The target was a DUF4326 domain-containing protein from Actinomycetes.

Target sequence: MSNERAASTVRAGGPRRVQLHRTRGWRKPPGVVVVARPSRWGNPFRLSGPDRVVDTLGDEPVVITCSRGASRATAVAMFRAALRDGELPFDGATVVAELSGHDLACWCPLLDADGAPVPCHADVLLEVANAGRPR

Starting binder sequence: SIFRLARGVIRFIRENPDNPEAIAERIARFREEAVREVAASSSSAPFAEVARRLLRAARREPNPRVREALQQALRELIAAFSERGWPVSVRVLQ

Computed backbone of the complex, before any changes:
């Protein structure tokens, strides 16, 4: 009998990404962890327009030029690879230990003007933090 | 996957620093493999990451023979992007 597998249906689909806002009266919901810079969870692959990413890891920043409109997907791919390969100041075990079960907040929009999902490094953190979590 | 191909060529160059003919052959094979991977893909994002890795590997490499070989592998990868019509490039910020 696996009765405990039914425990967390109140959060459909599990922990989610939350967008930070600067508007007056907006407050971060309780229990949400900010993963935007300058927090330790921030993406060191910074967007510099629709076709450019700046890799700020290490002593020599690297500029990556990509197809127009591809910079966000590129920065997220770089974050995923850096986490997998131990290039960040934290590892997957730390992500699980500290972020599992939390909604994660960043400045990235959830959806673009066409209603399509906007990728964010918070998605990578959610995936890694919650991969082994029962529903 | 292009990540496995990149790891393979980097490892081979580092393990064979005194064999320029073997290195040249391996880089040529890497170019052929990269062209196939690029042609089969709809997204440049993983390939931009591999280019970044090659650049950083070369910049950190103290052995000039290995460094030049890694730079050549990067040039071949960028050539594969150009063949696909991708404007992907990488450079150290001045």
């Amino acid at each position: 009998m696996s009765n405990e597998r039914a425990a967390s249906t109140v959060r459909a689909g599990g922990p989610r990404r939350v967008q930070l806002h600067r508007t007056r009266g907006w407050r971060k919901p309780p229990g949400v962890v900010v993963v935007a810079r300058p927090s330790r969870w921030g993406n060191p692959f910074r967007l510099s327009g629709p076709d450019r990413v700046v890799d700020t890891l290490g002593d020599e920043p690297v500029v990556i030029t990509c197809s127009r409109g591809a910079s966000r997907a590129t920065a997220v791919a770089m974050f995923r690879a850096a986490l997998r390969d131990g290039e960040l100041p934290f590892d997957g075990a730390t992500v699980v230990a500290e972020l599992s079960g939390h909604d994660l907040a960043c400045w990235c929009p959830l959806l673009d003007a066409d209603g399509a999902p906007v990728p964010c490094h918070a998605d990578v953190l959610l995936e890694v933090a919650n991969a082994g979590r029962p529903r | 996957s292009i990540f496995r191909l990149a790891r393979g060529v980097i490892r081979f160059i580092r393990e064979n620093p005194d064999n320029p003919e073997a290195i040249a052959e391996r880089i040529a094979r890497f170019r052929e493999e990269a062209v196939r991977e690029v042609a089969a893909s709809s997204s440049s994002a993983p390939f931009a990451e591999v280019a970044r890795r090659l650049l950083r590997a070369a910049r950190r490499e103290p052995n000039p023979r290995v460094r030049e070989a890694l730079q050549q592998a990067l040039r071949e990868l960028i050539a594969a992007f150009s063949e696909r019509g991708w404007p992907v490039s990488v450079r150290v910020l001045q």

All structures and binding effects described here were predicted by computation, not measured.

The first candidate, R53E/S89I, was expected to weaken the complex greatly, and it gave no reliable binding pose. Binder R53 had formed a salt bridge with target D85, which glutamate would probably repel. S89 had hydrogen-bonded to target T65 through its backbone. Either change could have been responsible.

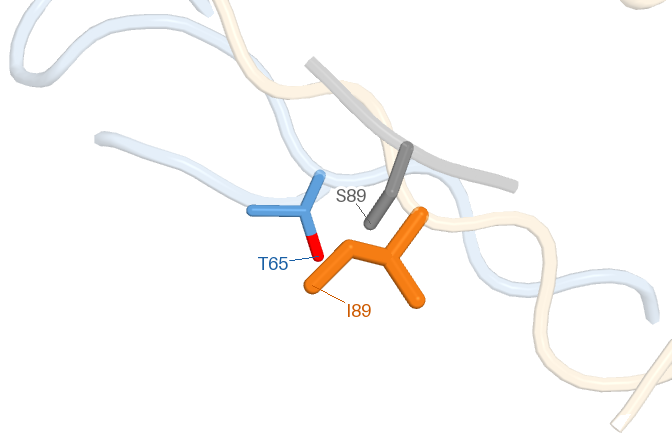
S89I is shown near target T65, with the old side chain gray, the new one orange and target residues blue. In every panel, a dashed line is a polar contact in that particular model; the text follows the consensus of the predictions, so the two can differ.

In the A45K/V90I variant, the predicted interaction was much weaker, with no dependable pose. Binder A45 had rested against target T74, and V90 against target I64. One or both sites may have lacked room for a larger side chain.

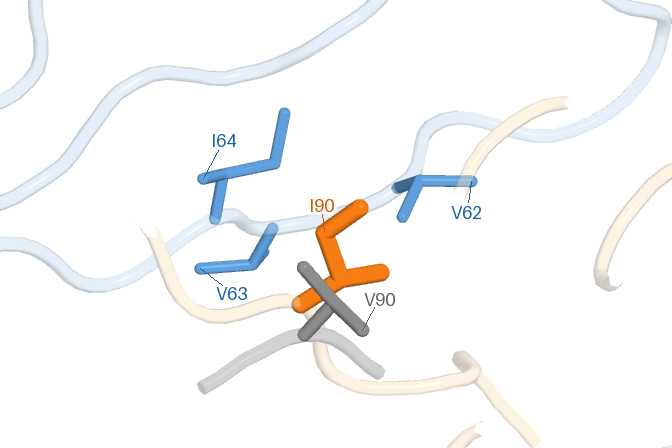
V90I is shown with target V62, V63 and I64.

With F3Y/L55Y installed, the binder was predicted to be inferior. Position 3 still only grazed the target around A81 and R84, and Y55 lay against target V62 as leucine had. Binder R52 gained packing on target I64. These contacts did not explain the decline.

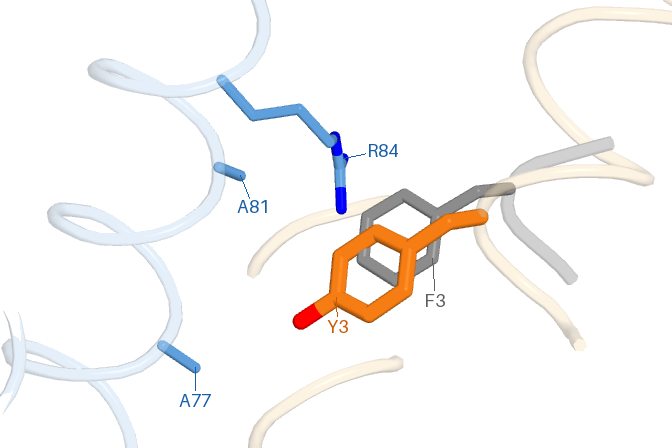
F3Y is shown with target A77, A81 and R84.

Owing to A48V/R56M, the modelled complex weakened sharply and could not be placed with confidence. Binder A48 had made only glancing contact. R56 had formed a salt bridge with target D55 and hydrogen bonds to the backbone of target L57 and E60, which methionine could not reproduce.

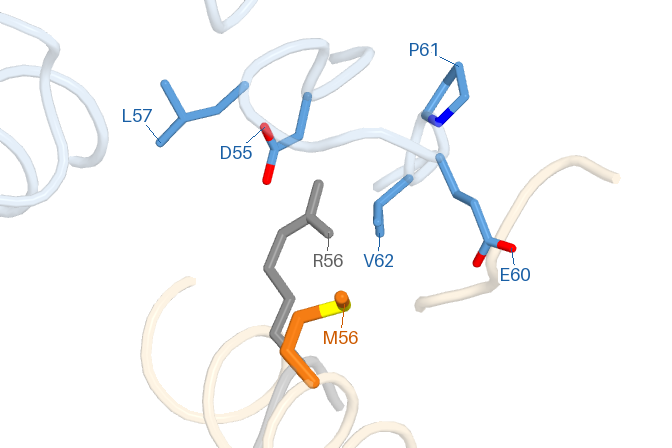
R56M is shown with target D55, L57, E60 and V62.

When R52W/R53N was introduced, predicted binding fell steeply. Binder R52 had packed against target F45, D55 and M78 while forming salt bridges with D55 and E87. Tryptophan kept the packing, reached I64 and hydrogen-bonded to D55, but carried no charge. N53 lost the bridge to target D85, and binder R56 switched its bridge from D55 to E87. The extra packing apparently could not replace the lost charge pairs.

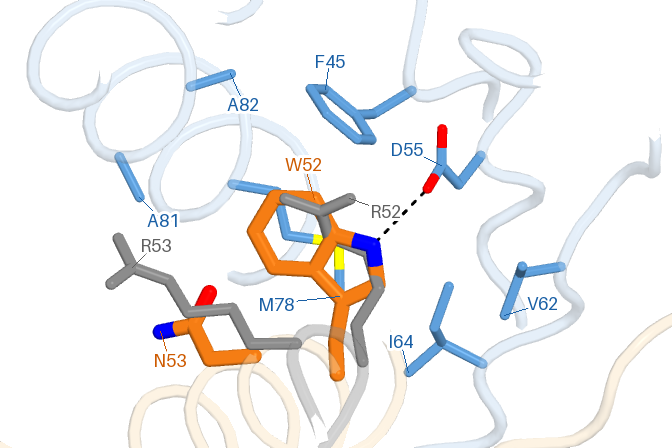
R52W/R53N is shown with target F45, D55, I64 and M78.

For R52Y/R56W, the computed consequence was far worse binding, without a credible pose. Both binder arginines that had paired with target D55 became neutral aromatics, probably leaving that carboxylate poorly compensated.

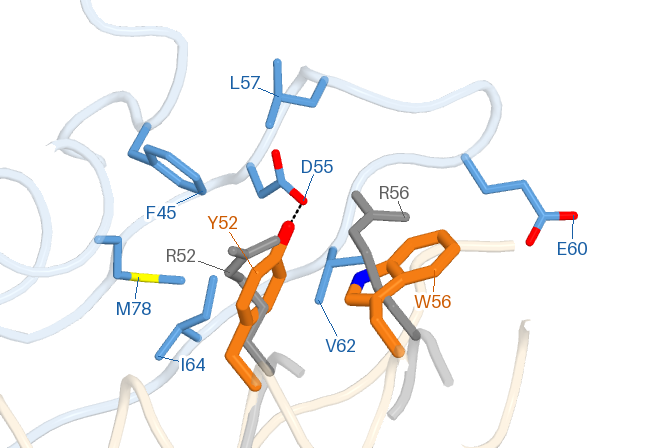
R52Y/R56W is shown with target F45, D55, L57 and E60.

A45P/L93M was expected to weaken the complex. Binder P45 touched target A73 as well as T74. M93 kept leucine's backbone hydrogen bond to target P61 and its packing on P61 and V63, and added V54. These gains did not account for the result, although proline may have strained the binder's third helix.

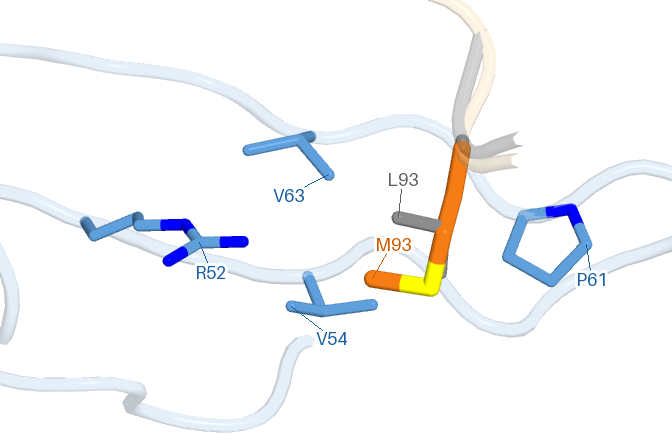
L93M is shown with target V54, P61 and V63.

In the R52K/V88A variant, the modelled interaction was severely weakened, and no trustworthy pose emerged. Binder V88 had only brushed target T65 and C66. Lysine kept the charge at binder position 52, so arginine's broad, flat guanidinium group may have mattered, though V88A could also have removed support within the binder.

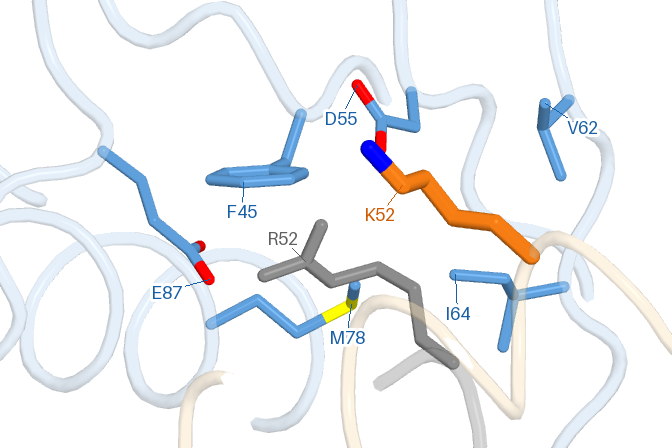
R52K is shown with target F45, D55, M78 and E87.

With R52Y/R59N installed, the binder was predicted to be far inferior. Y52 packed on target F45, D55, V62, I64 and M78 and hydrogen-bonded to D55, but both salt bridges were gone. N59 gave up the bridge to target E60, and binder R56 lost its hydrogen bonds to the target backbone. Again, wider packing did not seem to repay the polar losses.

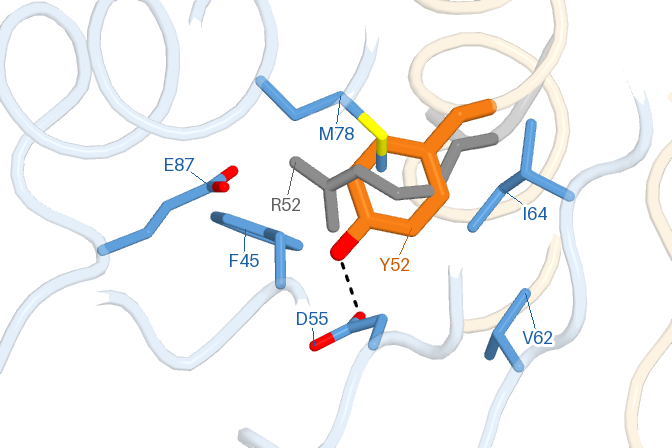
R52Y is shown with target F45, D55, V62, I64 and M78.

Owing to A45V/R91W, the computed complex became much weaker and had no well-defined pose. Binder R91 had paired with the backbone of target V63 while lying near the like charge of target R52. Removing that repulsion was not enough, perhaps because tryptophan, or valine beside target T74, fitted poorly.

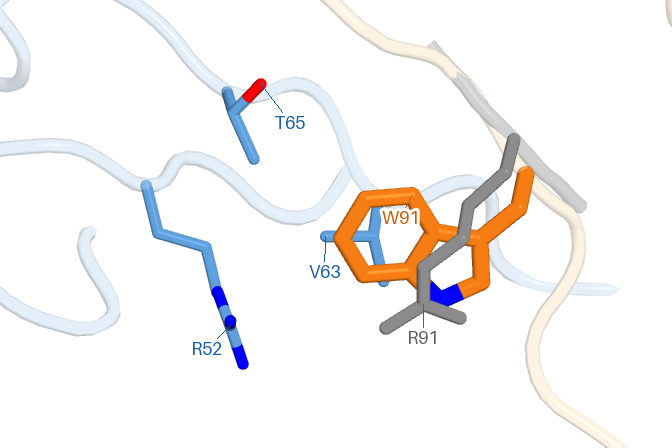
R91W is shown with target R52, V63 and T65.

When L55F/L93Q was introduced, predicted binding improved, and this candidate became the current lead. Binder F55 still packed on target V62, and Q93 kept leucine's contacts with target P61 and V63. Elsewhere, binder A45 reached target A73, R52 reached I64, and R56 added a hydrogen bond to the D55 backbone, while V92 lost contact with E60. The helix may have seated better, but similar gains had appeared in weaker candidates, and neither change could be credited alone.

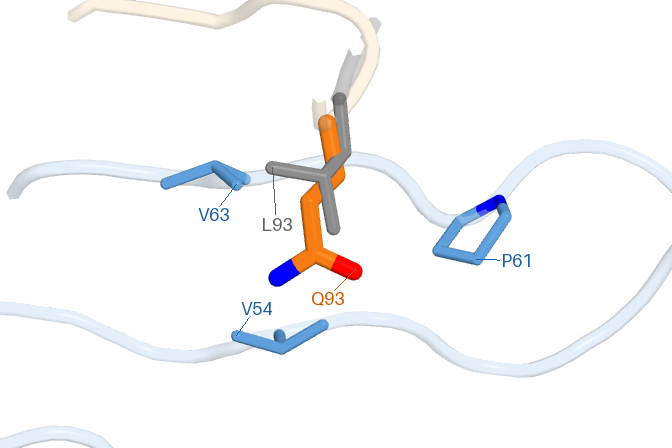
L93Q is shown with target V54, P61 and V63.

For A45V/V90H, the predicted consequence was far worse binding than the current lead, with no reliable pose. Binder A45 had sat against target A73 and T74, and V90 against I64. Every replacement at either position had been larger and had come in a weaker candidate, suggesting limited room.

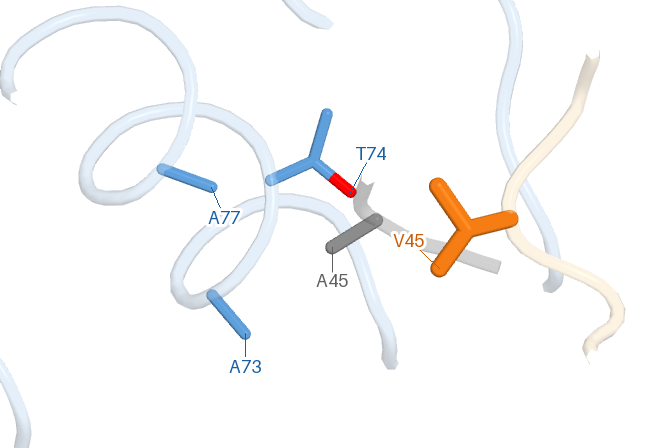
A45V is shown with target A73, T74 and A77.

R56K/R84K was expected to leave the complex about as strong as before, and was not carried forward. Binder K56 kept the salt bridge with target D55 but lost the hydrogen bonds to the target backbone and the packing on V62. Binder position 84 made no lasting contact either way. Set beside the methionine and tryptophan variants, this suggested that charge mattered most at 56.

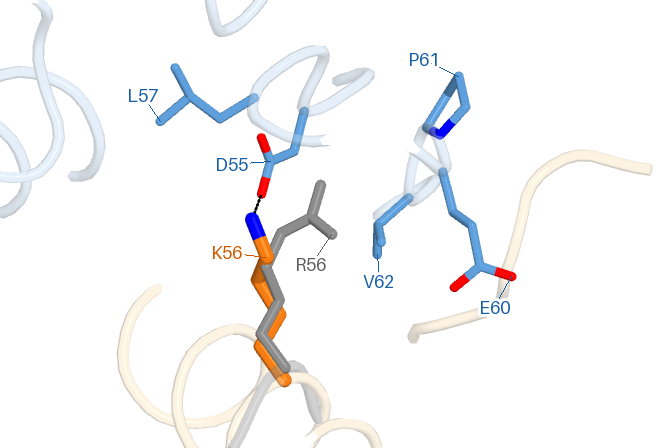
R56K is shown with target D55, L57, E60 and V62.

In the F3Y/R52Q variant, the predicted interaction was greatly weakened, with no convincing pose. Binder F3 had been peripheral, whereas glutamine could not replace the salt bridges from R52 to target D55 and E87. F3Y alongside L55Y had been less damaging, which pointed to R52Q as the likelier cause.

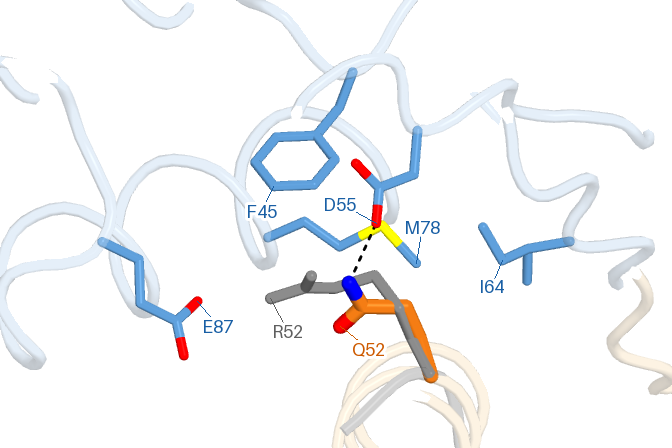
R52Q is shown with target F45, D55, I64, M78 and E87.

With A48Y/P87K installed, the binder was predicted to be superior, and it became the current lead. Where alanine had scarcely reached the target, Y48 packed on I64, C66 and T74 and hydrogen-bonded to S67. Binder P87 had simply rested on target S67. K87 formed a salt bridge with target D51, packed on T65 and C66, and made a backbone hydrogen bond with S67, plausibly through the amide hydrogen that proline lacked. Together these gains appeared to outweigh the lost packing of binder A45 on T74 and V90 on I64.

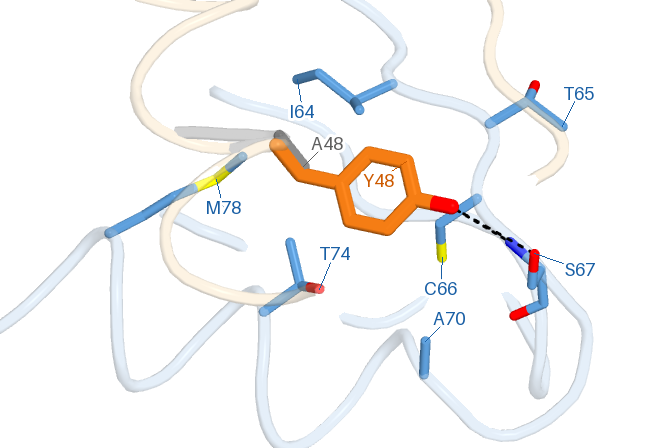
A48Y is shown with target I64, C66, S67 and T74.

With V9L/S89G, modelled binding stayed about the same, and the current lead was kept. Binder position 9 remained out of steady contact, and G89 preserved the backbone hydrogen bond with target T65, so serine's side chain seemed dispensable. A new salt bridge from binder R7 to target D85 brought no evident benefit.

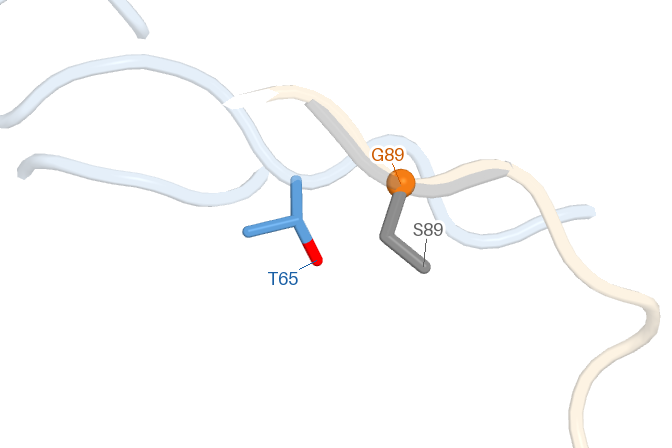
S89G is shown with target T65.

The best design carried A48Y/L55F/P87K/L93Q. It was predicted to bind far better than the start, with a confidently modelled interface.

Final binder sequence: SIFRLARGVIRFIRENPDNPEAIAERIARFREEAVREVAASSSSAPFYEVARRLFRAARREPNPRVREALQQALRELIAAFSERGWKVSVRVQQ

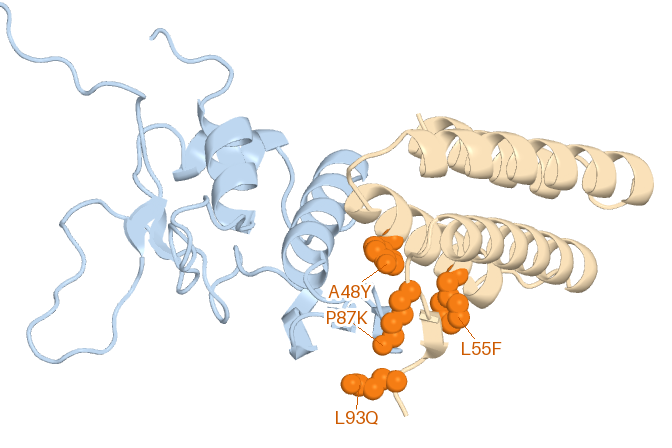
The whole final complex is shown with the target pale blue, the binder pale orange and the changed side chains as orange spheres.

Overall, the predictions favored a positively charged helix facing the target's acidic residues. They favored arginine at binder 52, pairing with target D55 and E87 while packing on F45, I64 and M78, and arginine or lysine at 56 for D55. The best design also kept R53 for target D85 and R59 for E60. Beside these charges, tyrosine at 48 filled the space by target I64, C66 and T74, and phenylalanine at 55 covered V62.

The predictions also favored backbone pairing of binder 87, 89, 91 and 93 with target S67, T65, V63 and P61, with lysine at 87 reaching D51. Serine or glycine served at 89, and glutamine suited 93. They disfavored replacing R52, removing positive charge at 53, 56 or 59, enlarging A45 or V90, and placing tryptophan at 91. Because every change was tested in a pair, these preferences remained inferences.